# Fitting antibody side chains to a plant lipid transfer protein

The binding site on non-specific lipid transfer protein GPI-anchored 29, from Arabidopsis thaliana, posed a mixed chemical problem. Its helices and loops placed hydrophobic side chains beside acidic and basic ones, so an antibody Fv had to cover a greasy surface while accommodating nearby charges. All structures and binding effects described here were computed, not measured.

Target sequence: ASDCDTLVITLFPCLPFISIGGTADTPTASCCSSLKNILDTKPICLCEGLKKAPLGIKLNVTKSATLPVACKLNAPPVSACDSLPPASPPTANGQAPVWGSGWAPAPSPS

Starting Fv: VH: EVTLKESGPALVKPTQTLTLTCTFSGFSLSVSKVALGWIRQPPGKALEWLANIDYRGIKYYNPSLKNRLTISKDTSKNQVVLTMTNMDPVDTATYYCARLDYRVADVWGQGTMVTVSS VL: DIQMTQSPSSLSASVGDRVTITCLASEDIYFALAWYQQKPGKAPKLLIYAAAFLNSGVPSRFSGSGSGTDYTLTISSLQPEDFATYYCQQEFTSSTTFGGGTKVEIK

Predicted structure:
């Protein structure tokens, strides 16, 4: 099993907020706790979860992108998922964006 | 028009190996990013998941049966094959093939009854 | 493994009744719960996934709710075609498990 599948499933409580046609205006506490756990343990799995929801559920792109802010959590924007592999983007001091410490690849030494 | 069809023997003797084939049509594992799996149901009893194989080729087995199960796919034939060794009368059940999306069985085959007796 | 305890094991009801079936998981399953309907001699049919999302074509009288370890399937007004056995399934772990089933019979 992929390490990400089980972690991504813990975000199912977020579906009423992030799904198209979802009825919730804000994420629940259980949604936000699961998001924090993913960001603290294996933040790349969030990128995988945003690519596919179960059984044809369509995700609202705007609400999905704002989920960390709605949970009052610090995370890079969802668009950073598209740029992380294979390159580390430089910051003002050459540091990678933080999705959770240490998961962004270090710049290549060559 | 998604379809799944199980095929295999209706009668197996104890200690023999059961081989079941699921032939599917109407979808692509890789395009839909789904899995195919096997679930059985003894007569009058609850459903029990056995094994699945996903679009990446990653295999998952019920831990209580792992040493008896092998699952494989043949994408050229749109088939998934389950092998179960050392059959016993307690393994008598209807065996279903199912399409799995995040482990949820959204499409089921009609099932095939397998009886294990001497 | 996560054990799923489904209750009641059977119930009798009349057409038009509100029916509630519960499923308890031995640990948190994070909304990862599906409900299936099965009629005699037929394969199960998916009703609800991710605790509360109706599968395509399922009548709106079916609903799912719950969180954590406690989940409920509700049929708001039982119809004659709803007499069947219902199963829950936790979809959280790769070793997915089913509840023991609830048979809904005509009173």

The prefixes H: and L: mark the binder's heavy and light chains, unprefixed residues belong to the target, and numbering is sequential along each chain. Each trial modified the reference, the best design so far, and was compared with it.

## CDR-H3 and the light chain's hydrophobic face

Trial 1 combined H:D106W, L:A32W and L:E91Y, and scored far below the reference. Originally, H:Asp106 in CDR-H3 lay against Leu55, L:Ala32 in CDR-L1 met Phe12, and L:Glu91 in CDR-L3 grazed Ile9 and Phe12. The variant could not be placed reliably, so crowding by the three large rings was only a plausible explanation.

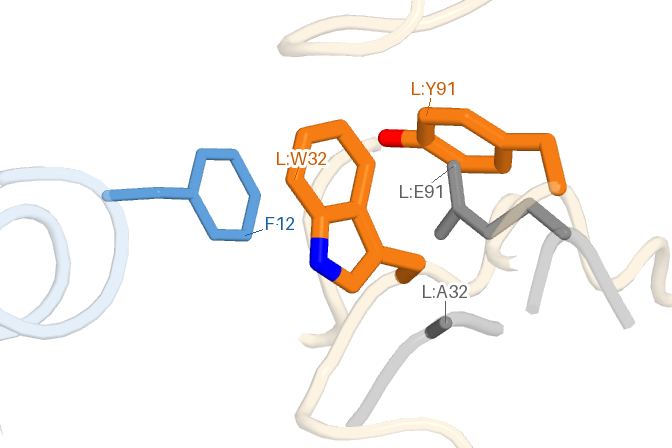
L:A32W and L:E91Y near Phe12, with the old binder overlaid on the new pose, old side chains in gray, new ones in orange and target residues in blue. Here and below, any dashes link polar atoms that lie close in one sampled model; a bond that most other predictions lack is treated as absent in the text.

In trial 2, H:D101N, H:Y102S and L:F53Y were predicted to be severely damaging. In the reference CDR-H3, H:Asp101 formed a salt bridge with Lys52 and hydrogen-bonded to the Leu55 backbone, while H:Tyr102 nestled among Val8, Ile9, Phe12 and the loop from Lys52 to Pro54. L:Phe53 in CDR-L2 covered Leu15 and Ile57. No dependable complex emerged, but removing both a charge and a central ring probably cost much.

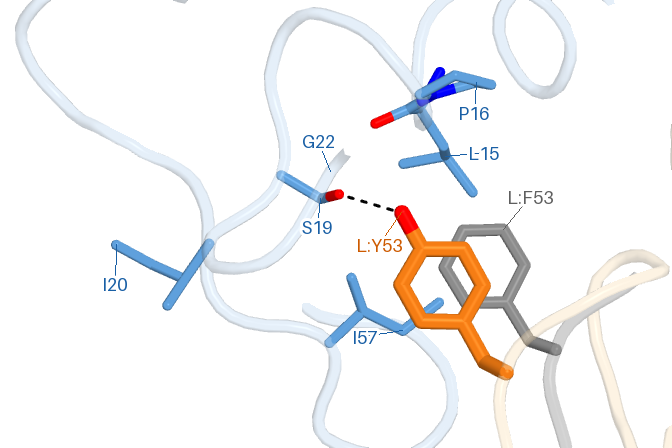
L:F53Y beside Leu15, Pro16, Ser19 and Ile57.

Trial 3, with H:D101N, L:Y30K and L:F92Y, came out behind in the prediction. Neutral H:Asn101 still touched Leu55 but lacked the salt bridge and backbone hydrogen bond. In CDR-L1, L:Lys30 met Pro13 where tyrosine had met Thr10. In CDR-L3, L:Tyr92 only skimmed the helix whose Thr6, Ile9 and Thr10 had supported phenylalanine. Any of these changes could have contributed.

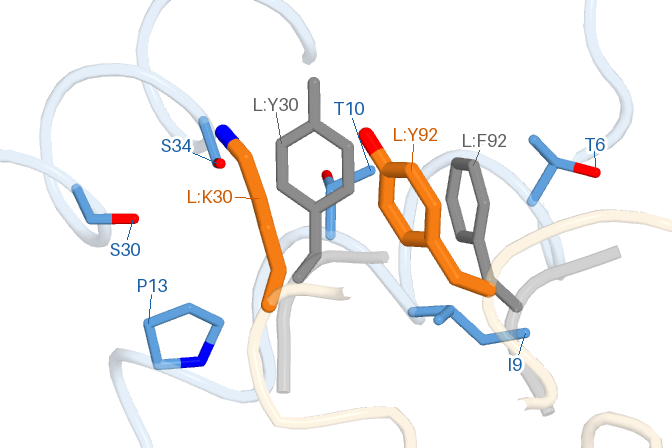
L:Y30K and L:F92Y near Thr6, Ile9, Thr10 and Pro13.

## The rim of the interface

Trial 4 introduced H:R56K, L:F31M and L:F53I, which were predicted to be tolerated, leaving the reference unchanged. H:Lys56 in CDR-H2 lost arginine's salt bridge to Asp5. L:Met31 in CDR-L1 kept Pro13 but released Phe12, and L:Ile53 kept Leu15 but released Ile57. New contacts elsewhere, including H:Arg103 against Ile9, may have compensated.

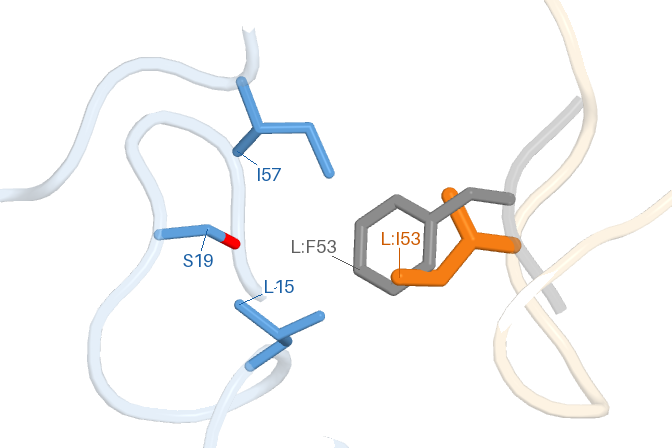
L:F53I beside Leu15, Ser19 and Ile57.

With H:G57D, H:D101N and L:Y30K, trial 5 scored below the reference. H:Asp57 in CDR-H2, like the glycine before it, found no lasting partner. L:Lys30 reached Pro13 and hydrogen-bonded to Ser34, but H:Asn101 again lacked both of aspartate's polar interactions.

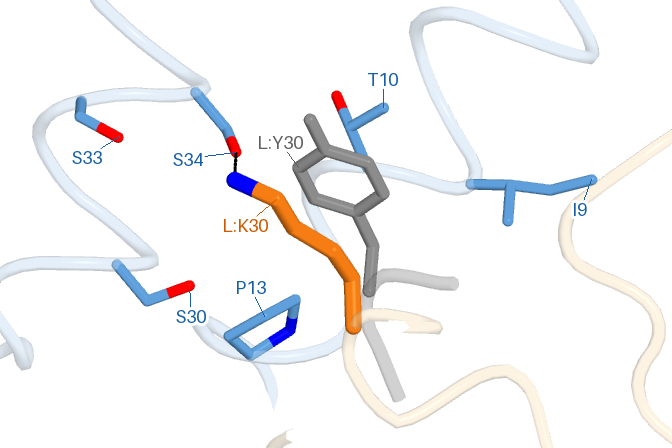
L:Y30K near Thr10, Pro13 and Ser34.

Trial 6 joined H:S32D, L:Y30K and L:F92Y, scored about level with the reference and was not kept. H:Asp32 in CDR-H1 brushed Lys52 as serine had, L:Lys30 shifted to Pro13, and L:Tyr92 retained only Thr10. Because trial 3 shared these light-chain substitutions, H:D101N became the likeliest cause of that earlier decline.

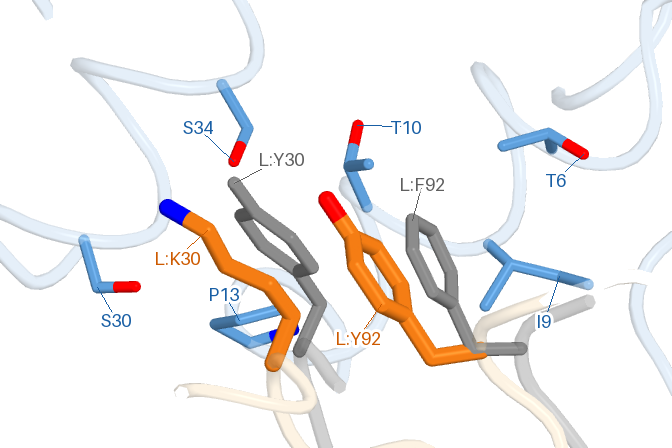
L:Y30K and L:F92Y with Thr6, Ile9, Thr10 and Pro13.

## CDR-H1 and CDR-L2

Trial 7 paired H:K33F with L:F53Y and came out far ahead in the prediction. H:Lys33 in CDR-H1 had rested against the like-charged Lys52, whereas H:Phe33 spanned two helices, touching Asp5, Val8, Glu48 and Gly49. H:Val31 now met Lys52, and H:Tyr55 hydrogen-bonded to Asp5. L:Tyr53 preserved the contacts with Leu15 and Ile57, so the heavy-chain ring seemed the larger contributor, although it was not tested alone. Both substitutions entered the reference.

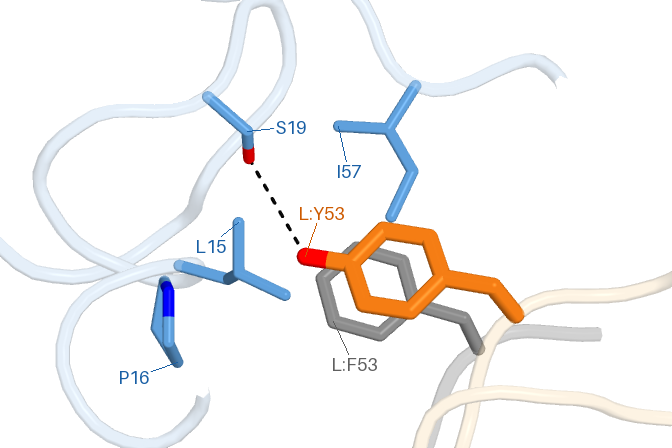
L:F53Y with Leu15, Pro16, Ser19 and Ile57.

## The CDR3 loops and their neighbours

In trial 8, H:D101R, L:Y30H and L:F92G scored far below the new reference. The variant's placement was too uncertain to assign contacts. Arginine presumably confronted Lys52 with a positive charge where aspartate had paired with it, while glycine removed the ring covering Thr6, Ile9 and Thr10. Histidine replaced a tyrosine lying against Thr10 and Pro13.

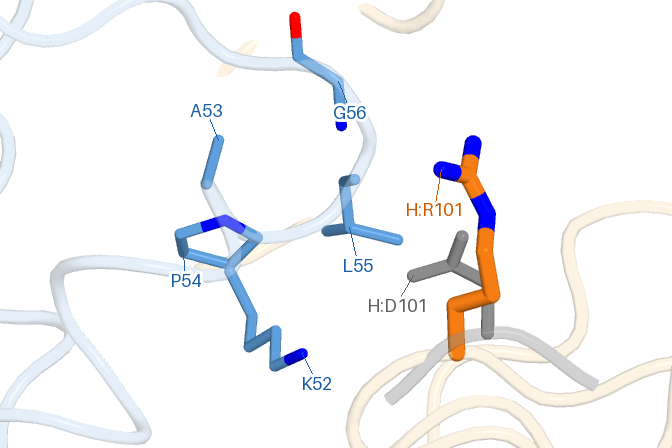
H:D101R beside the target loop from Lys52 to Gly56.

Trial 9 carried H:R103G, L:Y30H and L:F92V, a set predicted to be damaging. Glycine in CDR-H3 erased H:Arg103's salt bridge to Asp3, hydrogen bond to Thr6 and contact with Ile9. L:Val92 scarcely reached Ile9, whereas L:His30 preserved tyrosine's partners. The two shortened CDR3 side chains were therefore the stronger suspects.

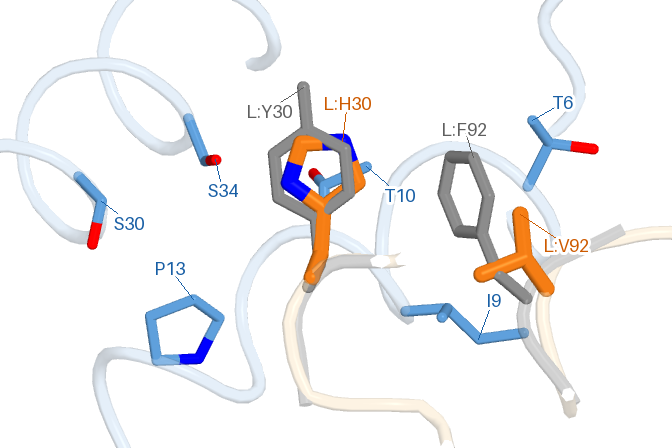
L:Y30H and L:F92V near Thr6, Ile9, Thr10 and Pro13.

H:F33M, H:Y102F and L:F31M, in trial 10, came out roughly even in the prediction and were not adopted. H:Met33 kept Asp5 but traded its other partners for Ile9 and Lys52. Lacking a hydroxyl, H:Phe102 lost tyrosine's hydrogen bond to the Lys52 backbone, and it also left Val8 and Ile9. L:Met31 released Phe12, and H:Asp101's salt bridge disappeared. The contacts did not explain why these losses cost so little.

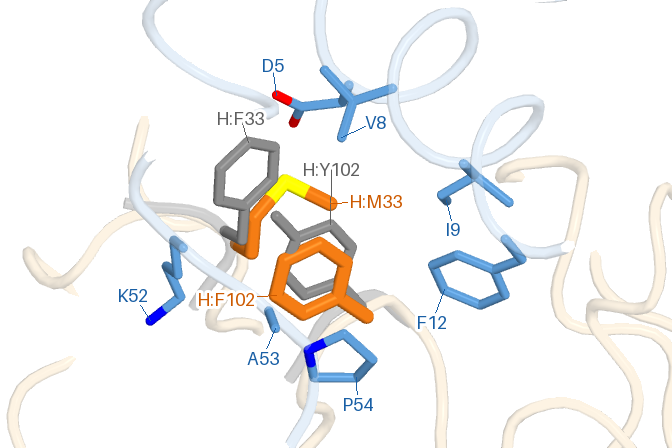
H:Y102F and H:F33M among Asp5, Val8, Ile9, Phe12 and Lys52.

## The heavy chain at the acidic patch

Trial 11 combined H:S32Y, H:D54N and L:F31M and scored slightly above the reference. H:Tyr32 lay against Glu48 and Lys51, which serine had hardly reached. In CDR-H2, H:Asp54 had sat close to Asp5, and asparagine replaced that likely repulsion with a hydrogen bond. H:Arg56 switched from Asp3 and Asp5 to Glu48, while L:Met31 again gave up Phe12. Such trades may have kept the gain small. All three substitutions were carried forward.

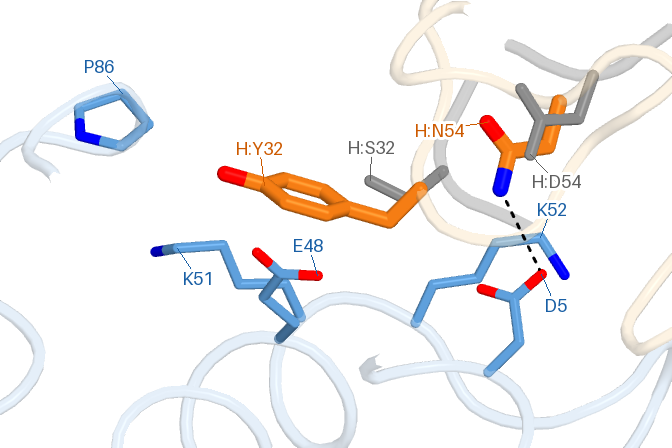
H:S32Y and H:D54N near Asp5, Glu48, Lys51 and Lys52.

In trial 12, H:Y32N with H:F33E fell behind in the prediction. H:Asn32 made no consistent contact, and H:Glu33 left the two helices for Lys52, hydrogen-bonding through backbone atoms. That polar contact apparently could not replace the surface covered by two rings.

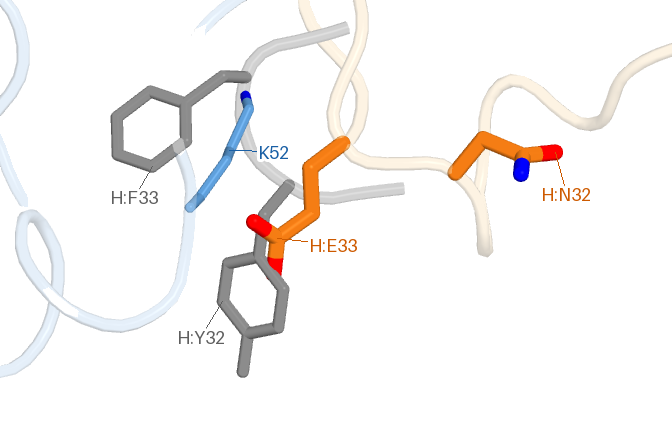
H:F33E and H:Y32N near Lys52, with the old binder overlaid on the new pose.

## Around CDR-L1

Trial 13 brought together L:Y30K, L:N55Y and L:E91V and was predicted to be advantageous. L:Lys30 left Thr10, kept Pro13, and hydrogen-bonded to Ser33, Ser34 and the Ser30 backbone, a good match for its long, amine-tipped chain. L:Tyr55 in CDR-L2 brushed Leu55, where asparagine had lacked a partner. L:Val91 grazed Ile9 as glutamate had, perhaps avoiding the cost of burying a charge. L:Y30K had appeared earlier without a net gain, so the credit belonged to the set, which joined the reference.

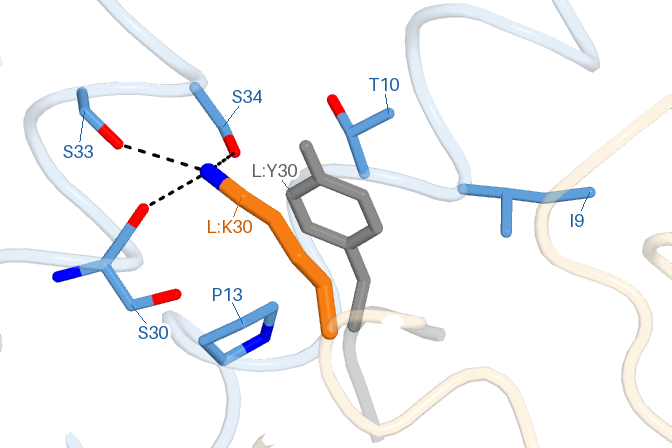
L:Y30K with Pro13, Ser30, Ser33 and Ser34.

Trial 14 tested H:I58K and L:A32I, which scored below the reference. H:Lys58 in CDR-H2 loosened isoleucine's contact with Asp3. L:Ile32 added Ile9 and Thr10 to alanine's Phe12 contact, but L:Lys30 lost Pro13 and H:Phe33 lost Cys4. The branched side chain may have wedged the interface into a poorer fit, despite new heavy-chain contacts elsewhere.

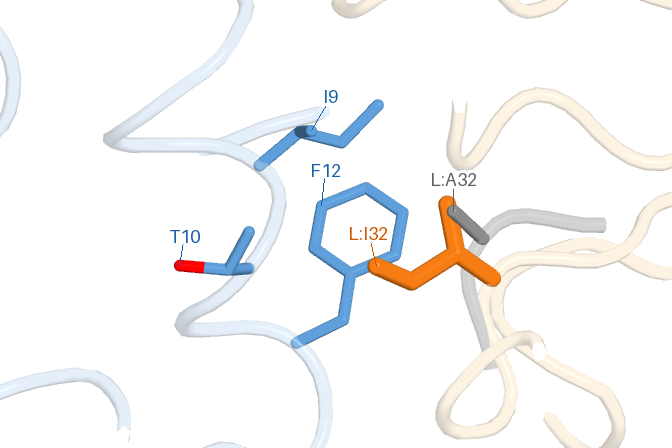
L:A32I beside Ile9, Thr10 and Phe12.

## The heavy chain along the first helix

Trial 15, comprising H:F33M, H:I58N and H:Y102F, was predicted to be damaging. H:Met33 touched only Asp5 and Ile9, H:Asn58 let go of Asp3, and H:Phe102 lost Ile9 and the backbone hydrogen bond. Since H:F33M and H:Y102F had been tolerated in trial 10, either H:I58N or the altered surroundings probably made the difference.

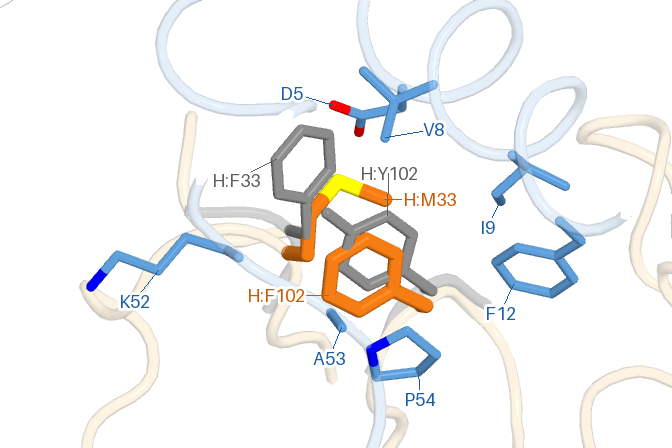
H:Y102F and H:F33M with Asp5, Val8, Ile9, Phe12 and Lys52.

## The whole interface

The best design came from trial 13 and scored far above the start in the prediction. It carried H:S32Y, H:K33F, H:D54N, L:Y30K, L:F31M, L:F53Y, L:N55Y and L:E91V.

Final Fv: VH: EVTLKESGPALVKPTQTLTLTCTFSGFSLSVYFVALGWIRQPPGKALEWLANINYRGIKYYNPSLKNRLTISKDTSKNQVVLTMTNMDPVDTATYYCARLDYRVADVWGQGTMVTVSS VL: DIQMTQSPSSLSASVGDRVTITCLASEDIKMALAWYQQKPGKAPKLLIYAAAYLYSGVPSRFSGSGSGTDYTLTISSLQPEDFATYYCQQVFTSSTTFGGGTKVEIK

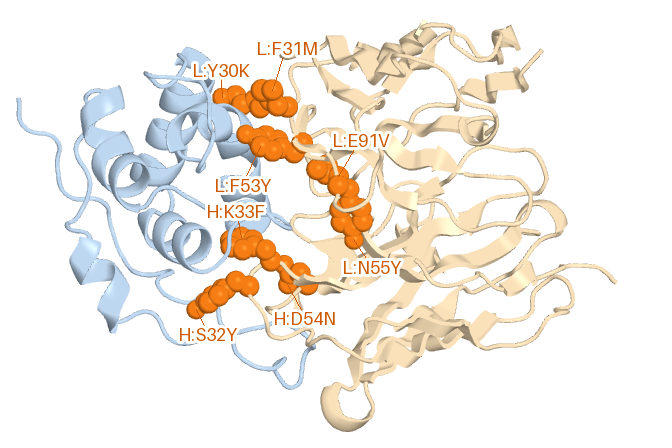
The final complex, with the target in pale blue, the binder in pale orange and side chains that differ from the start as orange spheres.

At the centre, the predictions favored an acidic H:Asp101 facing Lys52 and the Leu55 backbone, an aromatic ring at H:102, and the long H:Arg103 along the first helix. Around Asp5 and Glu48, they favored rings at H:32 and H:33 and a neutral hydrogen-bonding group at H:54, with H:Ile58 retained beside Asp3. The preferred light chain kept a small L:Ala32 against Phe12, hydrophobic bulk at L:53 and a ring at L:92, and combined L:Lys30 near the target's serines with L:Tyr55 and an uncharged L:Val91.

Because substitutions came in groups, these preferences remained inferences. The predictions disfavored combinations that neutralized or reversed the charge at H:101, enlarged L:32, put polar side chains at both H:32 and H:33, or cut back the large contacting side chains of the CDR3 loops.